Reshaping a nanobody's interface with a glyoxalase family protein

The surface this nanobody covers consists mainly of one helix and the loop that follows it. It belongs to a glyoxalase/bleomycin resistance/dioxygenase family protein from Mageeibacillus indolicus.

Target sequence: MNMKPIVLDAIVLDSPDVRLLTEFYARLLSWKIDFINDETCGRVSSPNGGCKILIQLNKIYERPIWPEQKQSQQQQAHLDFELQNQEEMKIAIQHALGCGATMAKEQFGYNKSKQAYSWVTLIDPVGHPFCFVIW

Starting nanobody: QVQLVESGGGLVQPGRSLRLSCAASGYTDTILYMAWYRQAPGKQRELVASILVDDWTYYADSVKGRFTISRDNGKNTVYLQMNSLKPEDTAVYYCNVNGEDYWGQGTQVTVSS

Structure prediction before any mutation:
Amino acid sequence: MNMKPIVLDAIVLDSPDVRLLTEFYARLLSWKIDFINDETCGRVSSPNGGCKILIQLNKIYERPIWPEQKQSQQQQAHLDFELQNQEEMKIAIQHALGCGATMAKEQFGYNKSKQAYSWVTLIDPVGHPFCFVIW
Amino acid sequence: QVQLVESGGGLVQPGRSLRLSCAASGYTDTILYMAWYRQAPGKQRELVASILVDDWTYYADSVKGRFTISRDNGKNTVYLQMNSLKPEDTAVYYCNVNGEDYWGQGTQVTVSS
């Protein structure tokens, strides 16, 4: 059986509060809210297309701990959002904090030879880590 | 318990300088991000400057060139050197750690002739 290439449509994130996290990513990324079902799910998409982010209700949600610790809820995946330069990253960090993110307590993305950050890790309002990256 | 203690405010004439300090205590981990915000009466709190532990800094346009943020990593202390002060710099200044929604009492800066 030959399978045609399958499209990756979306990444799904768990949340104890679907509206909170859906609105967060819409504001963070300047993306559109496609829908919010306050009880079950929400979706945001880029005006430029591409993979979407869905938010799925988890009524028994446990906040992940990052960096990882034994015997705690660990993140299994995270999102990287690409930026173009250090000034854009500085602006994006302040924007994210204003939206309700926090800085992760550990930062591993400092590049000593460039005296600059190649990535910065933040924590979304429900504890998912995400990064702004410059590749 | 986390504590943020701002100091160094005062009444000064336009064109003068002040140096603010903020000591953060009660943190078990190294603090990597520190910032100064300010709030004038009737206005929203606004970001003034921020710094990561590696001297990676950001400044609001209204203060760029006049204010300098710095930190003492050994003491979890952040500073704001405010030069060429203007009446519009009058506000209560607050420090912030990691963008968290926790604030101290702040320190009043008043720039008036």

Numbering runs sequentially along each chain rather than by an antibody scheme. The target's helix presents Q86, K90 and Q94, largely to the binder's CDR2, while its loop offers M103, K105 and Y117. Structures and outcomes alike come from a model that predicts and scores the interface, without experimental confirmation. Each mutant is built on, and compared with, the best design so far: the incumbent.

The first mutant carries L32N and D54E, and it scores above the starting design. In CDR1, L32 lies against target K105, E106 and Q107, whereas N32 keeps the Q107 contact and hydrogen bonds to the K105 backbone. In CDR2, E54 still touches target Y110 but lacks the aspartate's hydrogen bond to Y117. An amide may suit the loop's polar backbone better than leucine, though neither swap can be credited alone. Both carry forward.

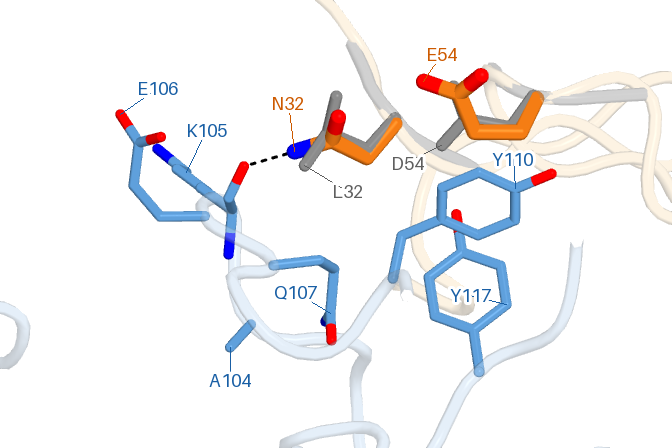
L32N and D54E near target K105, Q107, Y110 and Y117, with old side chains gray, new ones orange and target residues blue. Each close-up shows one of several predicted models, with close polar atoms joined by dashes; some don't hold up in repeat predictions, and the text doesn't count them.

With N98W in CDR3, predicted affinity increases. The backbone hydrogen bond and packing with target M103 persist, and the indole also reaches K105, probably offering a broad face to both long side chains. Binder N32 trades its contact with target Q107 for a hydrogen bond to the A104 backbone. This mutant becomes the incumbent.

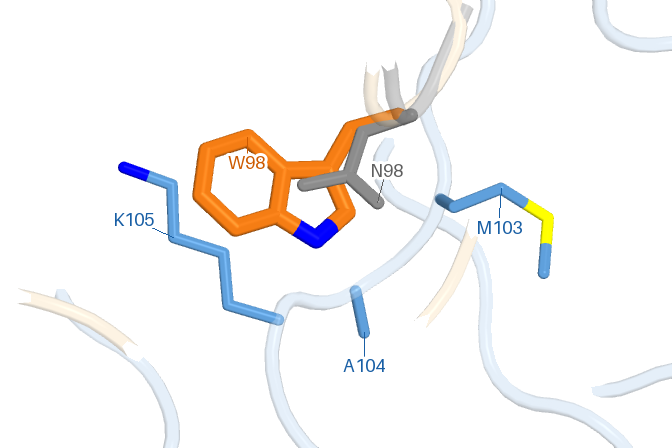
N98W beside target M103, A104 and K105.

Y33K and S50E together rank far worse. In the incumbent, Y33 of CDR1 and S50 of CDR2 both hydrogen bond to target Q94, and the tyrosine rests on L97 and M103. The mutant cannot be placed reliably, so its contacts are unknown, but two charges plausibly fit this uncharged patch poorly. Neither swap is kept.

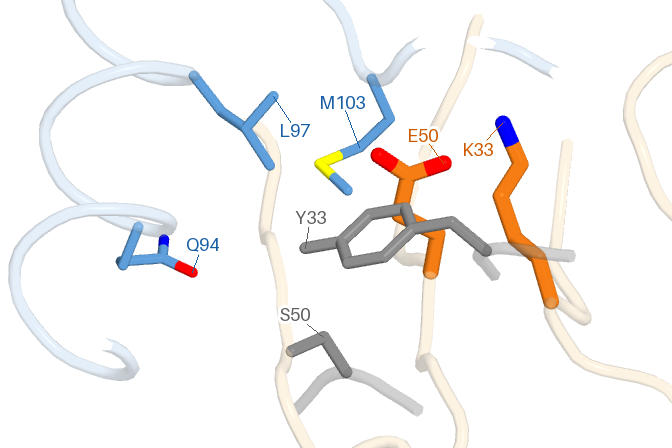
Y33K and S50E with target Q94, L97 and M103.

The mutant combining D29S in CDR1 with G99L in CDR3 scores far below the incumbent and is dropped. Binder D29 forms a salt bridge with target K105, while G99 just grazes target L97, A101 and T102. No dependable structure emerges after the swaps. Lost charge or added bulk could be responsible, and this pair cannot separate them.

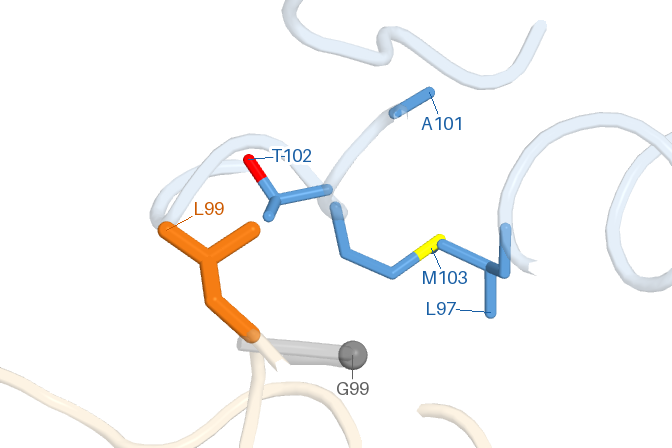
G99L laid onto the earlier design's pose, near target L97, A101, T102 and M103.

Two CDR2 swaps, L52F and Y58A, are predicted to destabilize the complex greatly. F52 retains the leucine's contacts with target M103 and Y117 and adds Q107 and V120. A58 still meets K90 and Q94 on the target helix but loses I91. Binder D29 also stops packing against target K105, and N32 loses its bond to target A104. Crowding at 52 or the missing ring at 58 may outweigh the added contacts. The incumbent stays.

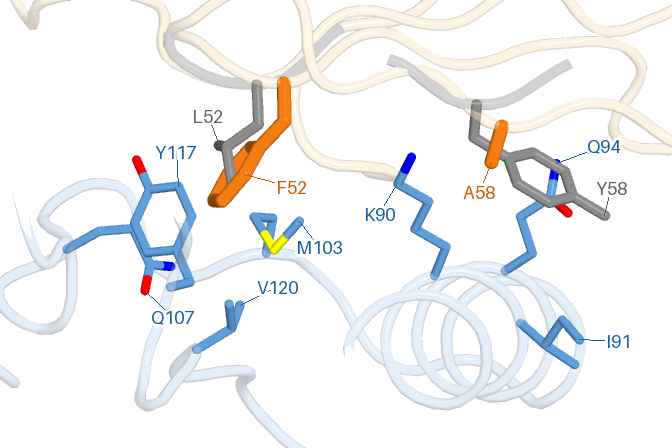
L52F and Y58A among target K90, I91, Q94, M103, Y117 and V120.

Y58F scores level with the incumbent and is not adopted. Either ring lies against target K90, I91 and Q94, which suggests that the tyrosine's hydroxyl contributes little.

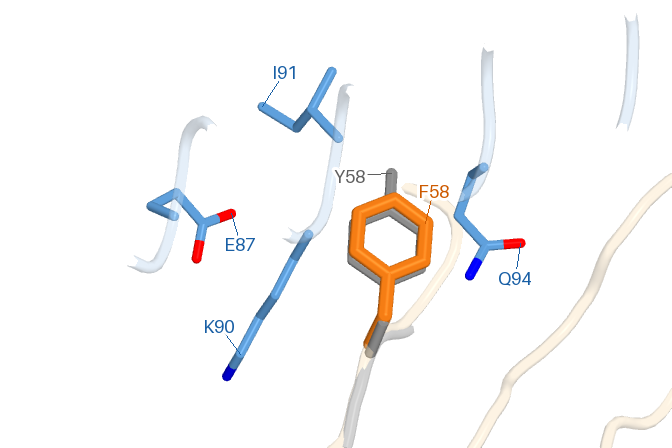
Y58F alongside target E87, K90, I91 and Q94.

D29G ranks better. The salt bridge to target K105 disappears and glycine makes no lasting contact, while binder N32 now packs against that lysine. The contacts do not fully explain the gain, although glycine may let CDR1 settle differently. Salt bridges often yield little when both charges must shed water to pair. G29 joins the incumbent.

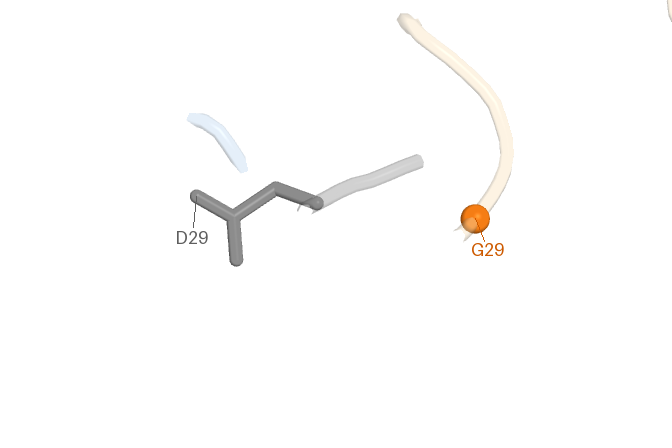
D29G, with the old binder laid onto the new pose.

With G99L alone, predicted affinity decreases sharply. Glycine only brushes target L97, A101 and T102, yet the leucine mutant has no reliable placement. There may be no room for leucine, or CDR3 may need a backbone shape that glycine allows. This swap could therefore account for the earlier loss alongside D29S. G99 stays.

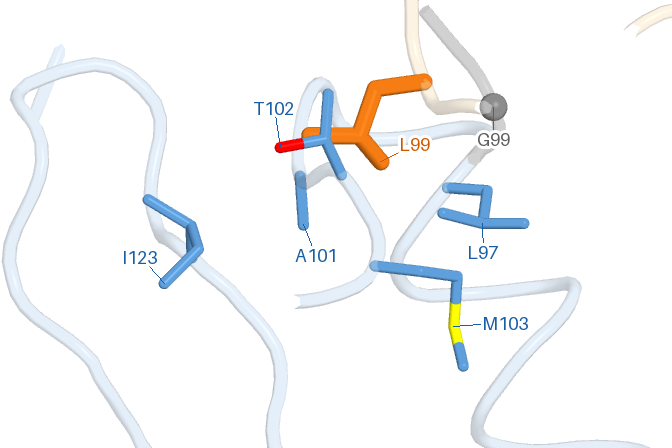
G99L superposed on the earlier design's pose, with target L97, A101, T102, M103 and I123.

The CDR1 pair N32R and Y33Q ranks far worse and is discarded. It replaces the asparagine that bonds to the backbone of target A104 and K105, and the tyrosine that meets Q94, L97 and M103. The new complex is too uncertain to read. Both replacements can form hydrogen bonds, but probably not with the same geometry.

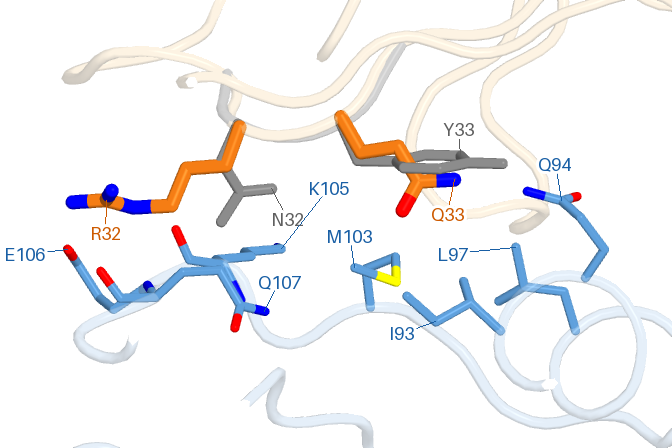
N32R and Y33Q laid onto the earlier design's pose, near target Q94, L97, M103 and K105.

V53I in CDR2 leaves predicted affinity essentially unchanged. Valine and isoleucine both hydrogen bond to target Y117 through their own backbone, so an extra carbon apparently adds little. The swap is not retained.

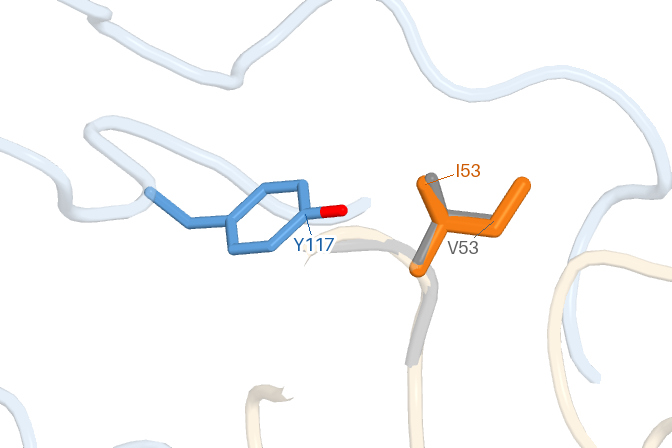
V53I next to target Y117.

Y27W in CDR1 ranks about even with the incumbent. Tyrosine skims target K105 and tryptophan packs against it, but the fuller contact brings no clear benefit. Y27 remains.

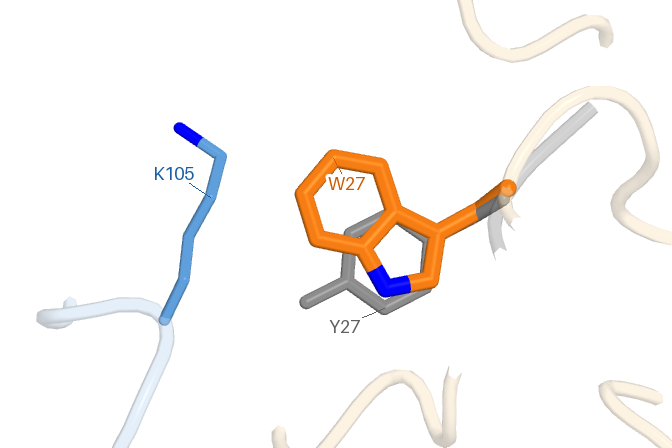
Y27W next to target K105.

T57E in CDR2 scores about the same as the incumbent and is left behind. Both residues hydrogen bond to target K90 through the binder's main chain, and the new charge forms no salt bridge, which may explain the indifference.

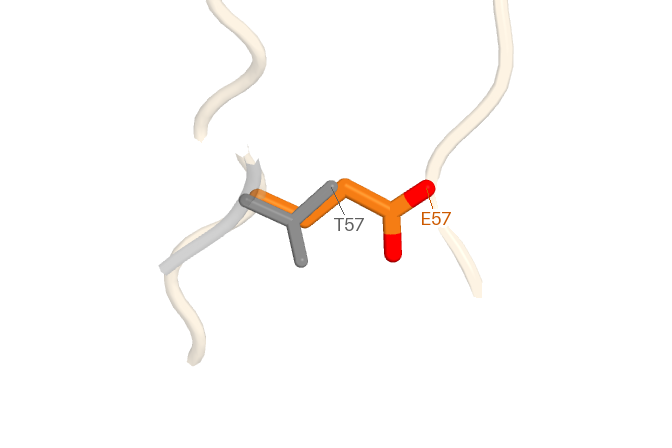
Close-up of T57E on the binder.

V53M and W56Y, both in CDR2, are predicted to stabilize the complex. M53 preserves the backbone bond to target Y117. Y56 keeps the tryptophan's hydrogen bond to target Q86 and its packing with Q86, M89, K90 and Y117, giving up I93. Binder L52 now reaches target V120. The smaller ring may let CDR2 seat more closely, but the methionine could also contribute. Both swaps enter the incumbent.

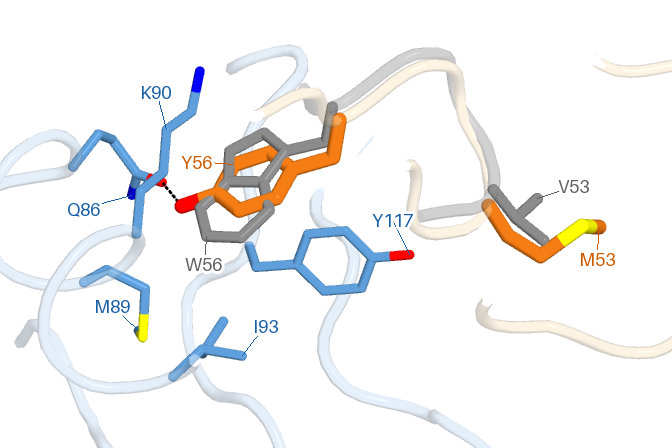
V53M and W56Y with target Q86, M89, K90, I93 and Y117.

L52W with E100Q scores far below the incumbent. Binder L52 nestles among target M103, Y117 and V120, while E100 in CDR3 touches target T102 and forms a salt bridge with K105. The mutant yields no trustworthy arrangement. Tryptophan may overfill the leucine's site, the lost charge may matter, or both. Neither swap carries forward.

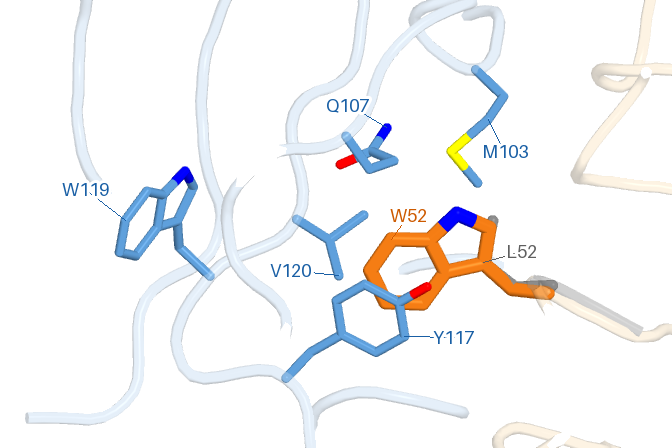
L52W laid onto the earlier design's pose, among target M103, Q107, Y117, W119 and V120.

Y33I is predicted to destabilize the complex severely and is set aside. Isoleucine keeps the contact with target M103 but loses L97 and the hydrogen bond to Q94. Other contacts shift too: binder L52 leaves target V120, Y56 stops packing against target Q86 but bonds to its backbone, and N32 regains target Q107. Hydrophobicity alone seems unable to replace tyrosine's reach and hydroxyl, in keeping with the lysine and glutamine mutants.

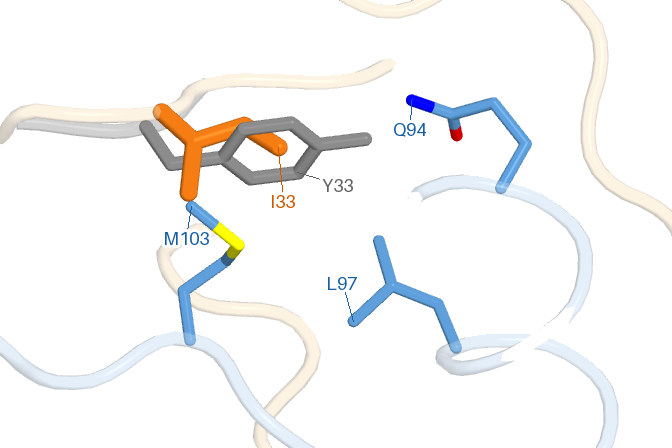
Y33I facing target Q94, L97 and M103.

With W98D, predicted affinity decreases steeply. Tryptophan covers target M103 and K105 and pairs its backbone with that of M103, whereas the aspartate mutant cannot be positioned with confidence. Since asparagine is tolerated here and tryptophan ranks better, the likely costs are lost packing and a charge beside methionine, despite the nearby lysine. W98 stays.

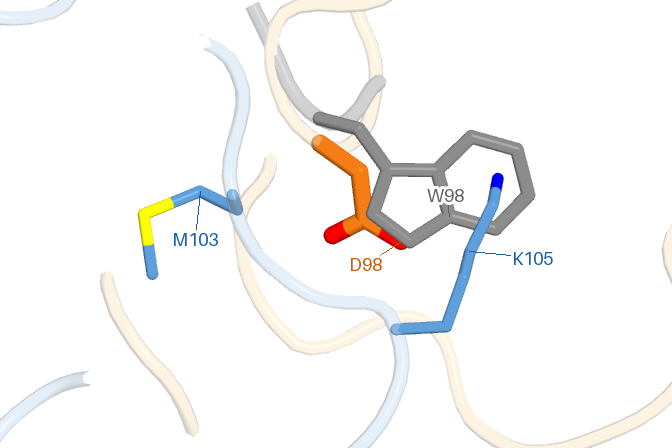
W98D beside target M103 and K105.

The best design overall carries D29G, L32N, V53M, D54E, W56Y and N98W. It ranks far better than the start, and its interface is predicted with confidence.

Final nanobody: QVQLVESGGGLVQPGRSLRLSCAASGYTGTINYMAWYRQAPGKQRELVASILMEDYTYYADSVKGRFTISRDNGKNTVYLQMNSLKPEDTAVYYCNVWGEDYWGQGTQVTVSS

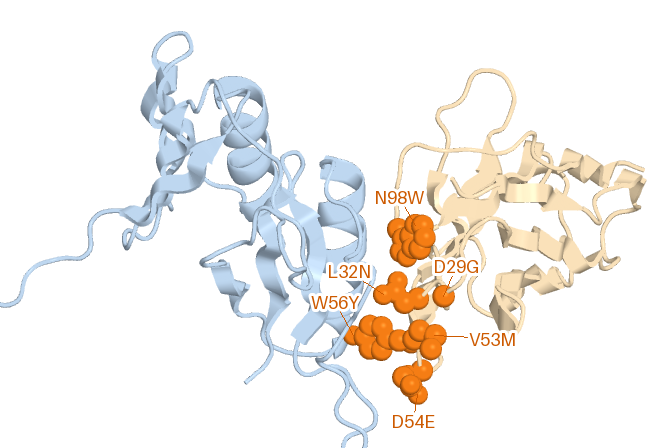
The whole final complex, with the target pale blue, the binder pale orange and side chains that differ from the start as orange spheres.

Along the target's loop, the predictions favor surrounding M103 with a tyrosine at binder position 33, a leucine at 52 and a tryptophan at 98. Binder Y33 also links to the helix, meeting target Q94 together with L47 and S50. A short amide at binder 32 appears to suit the backbone of target A104 and K105, and binder E100 pairs with that lysine, though neither is tested alone.

Along the helix, the favored designs have aromatic rings at binder 56 and 58, with a hydrogen bond from 56 to target Q86 and either tyrosine or phenylalanine at 58. Binder 53 and 57 work through their backbones and tolerate the side chains tried, while 29 does better as glycine than as aspartate. The predictions argue against replacing Y33, putting an acid at 98 or adding bulk at G99. On the weaker evidence of paired swaps, they also discourage large rings at 52, a charge at 50 and alanine at 58.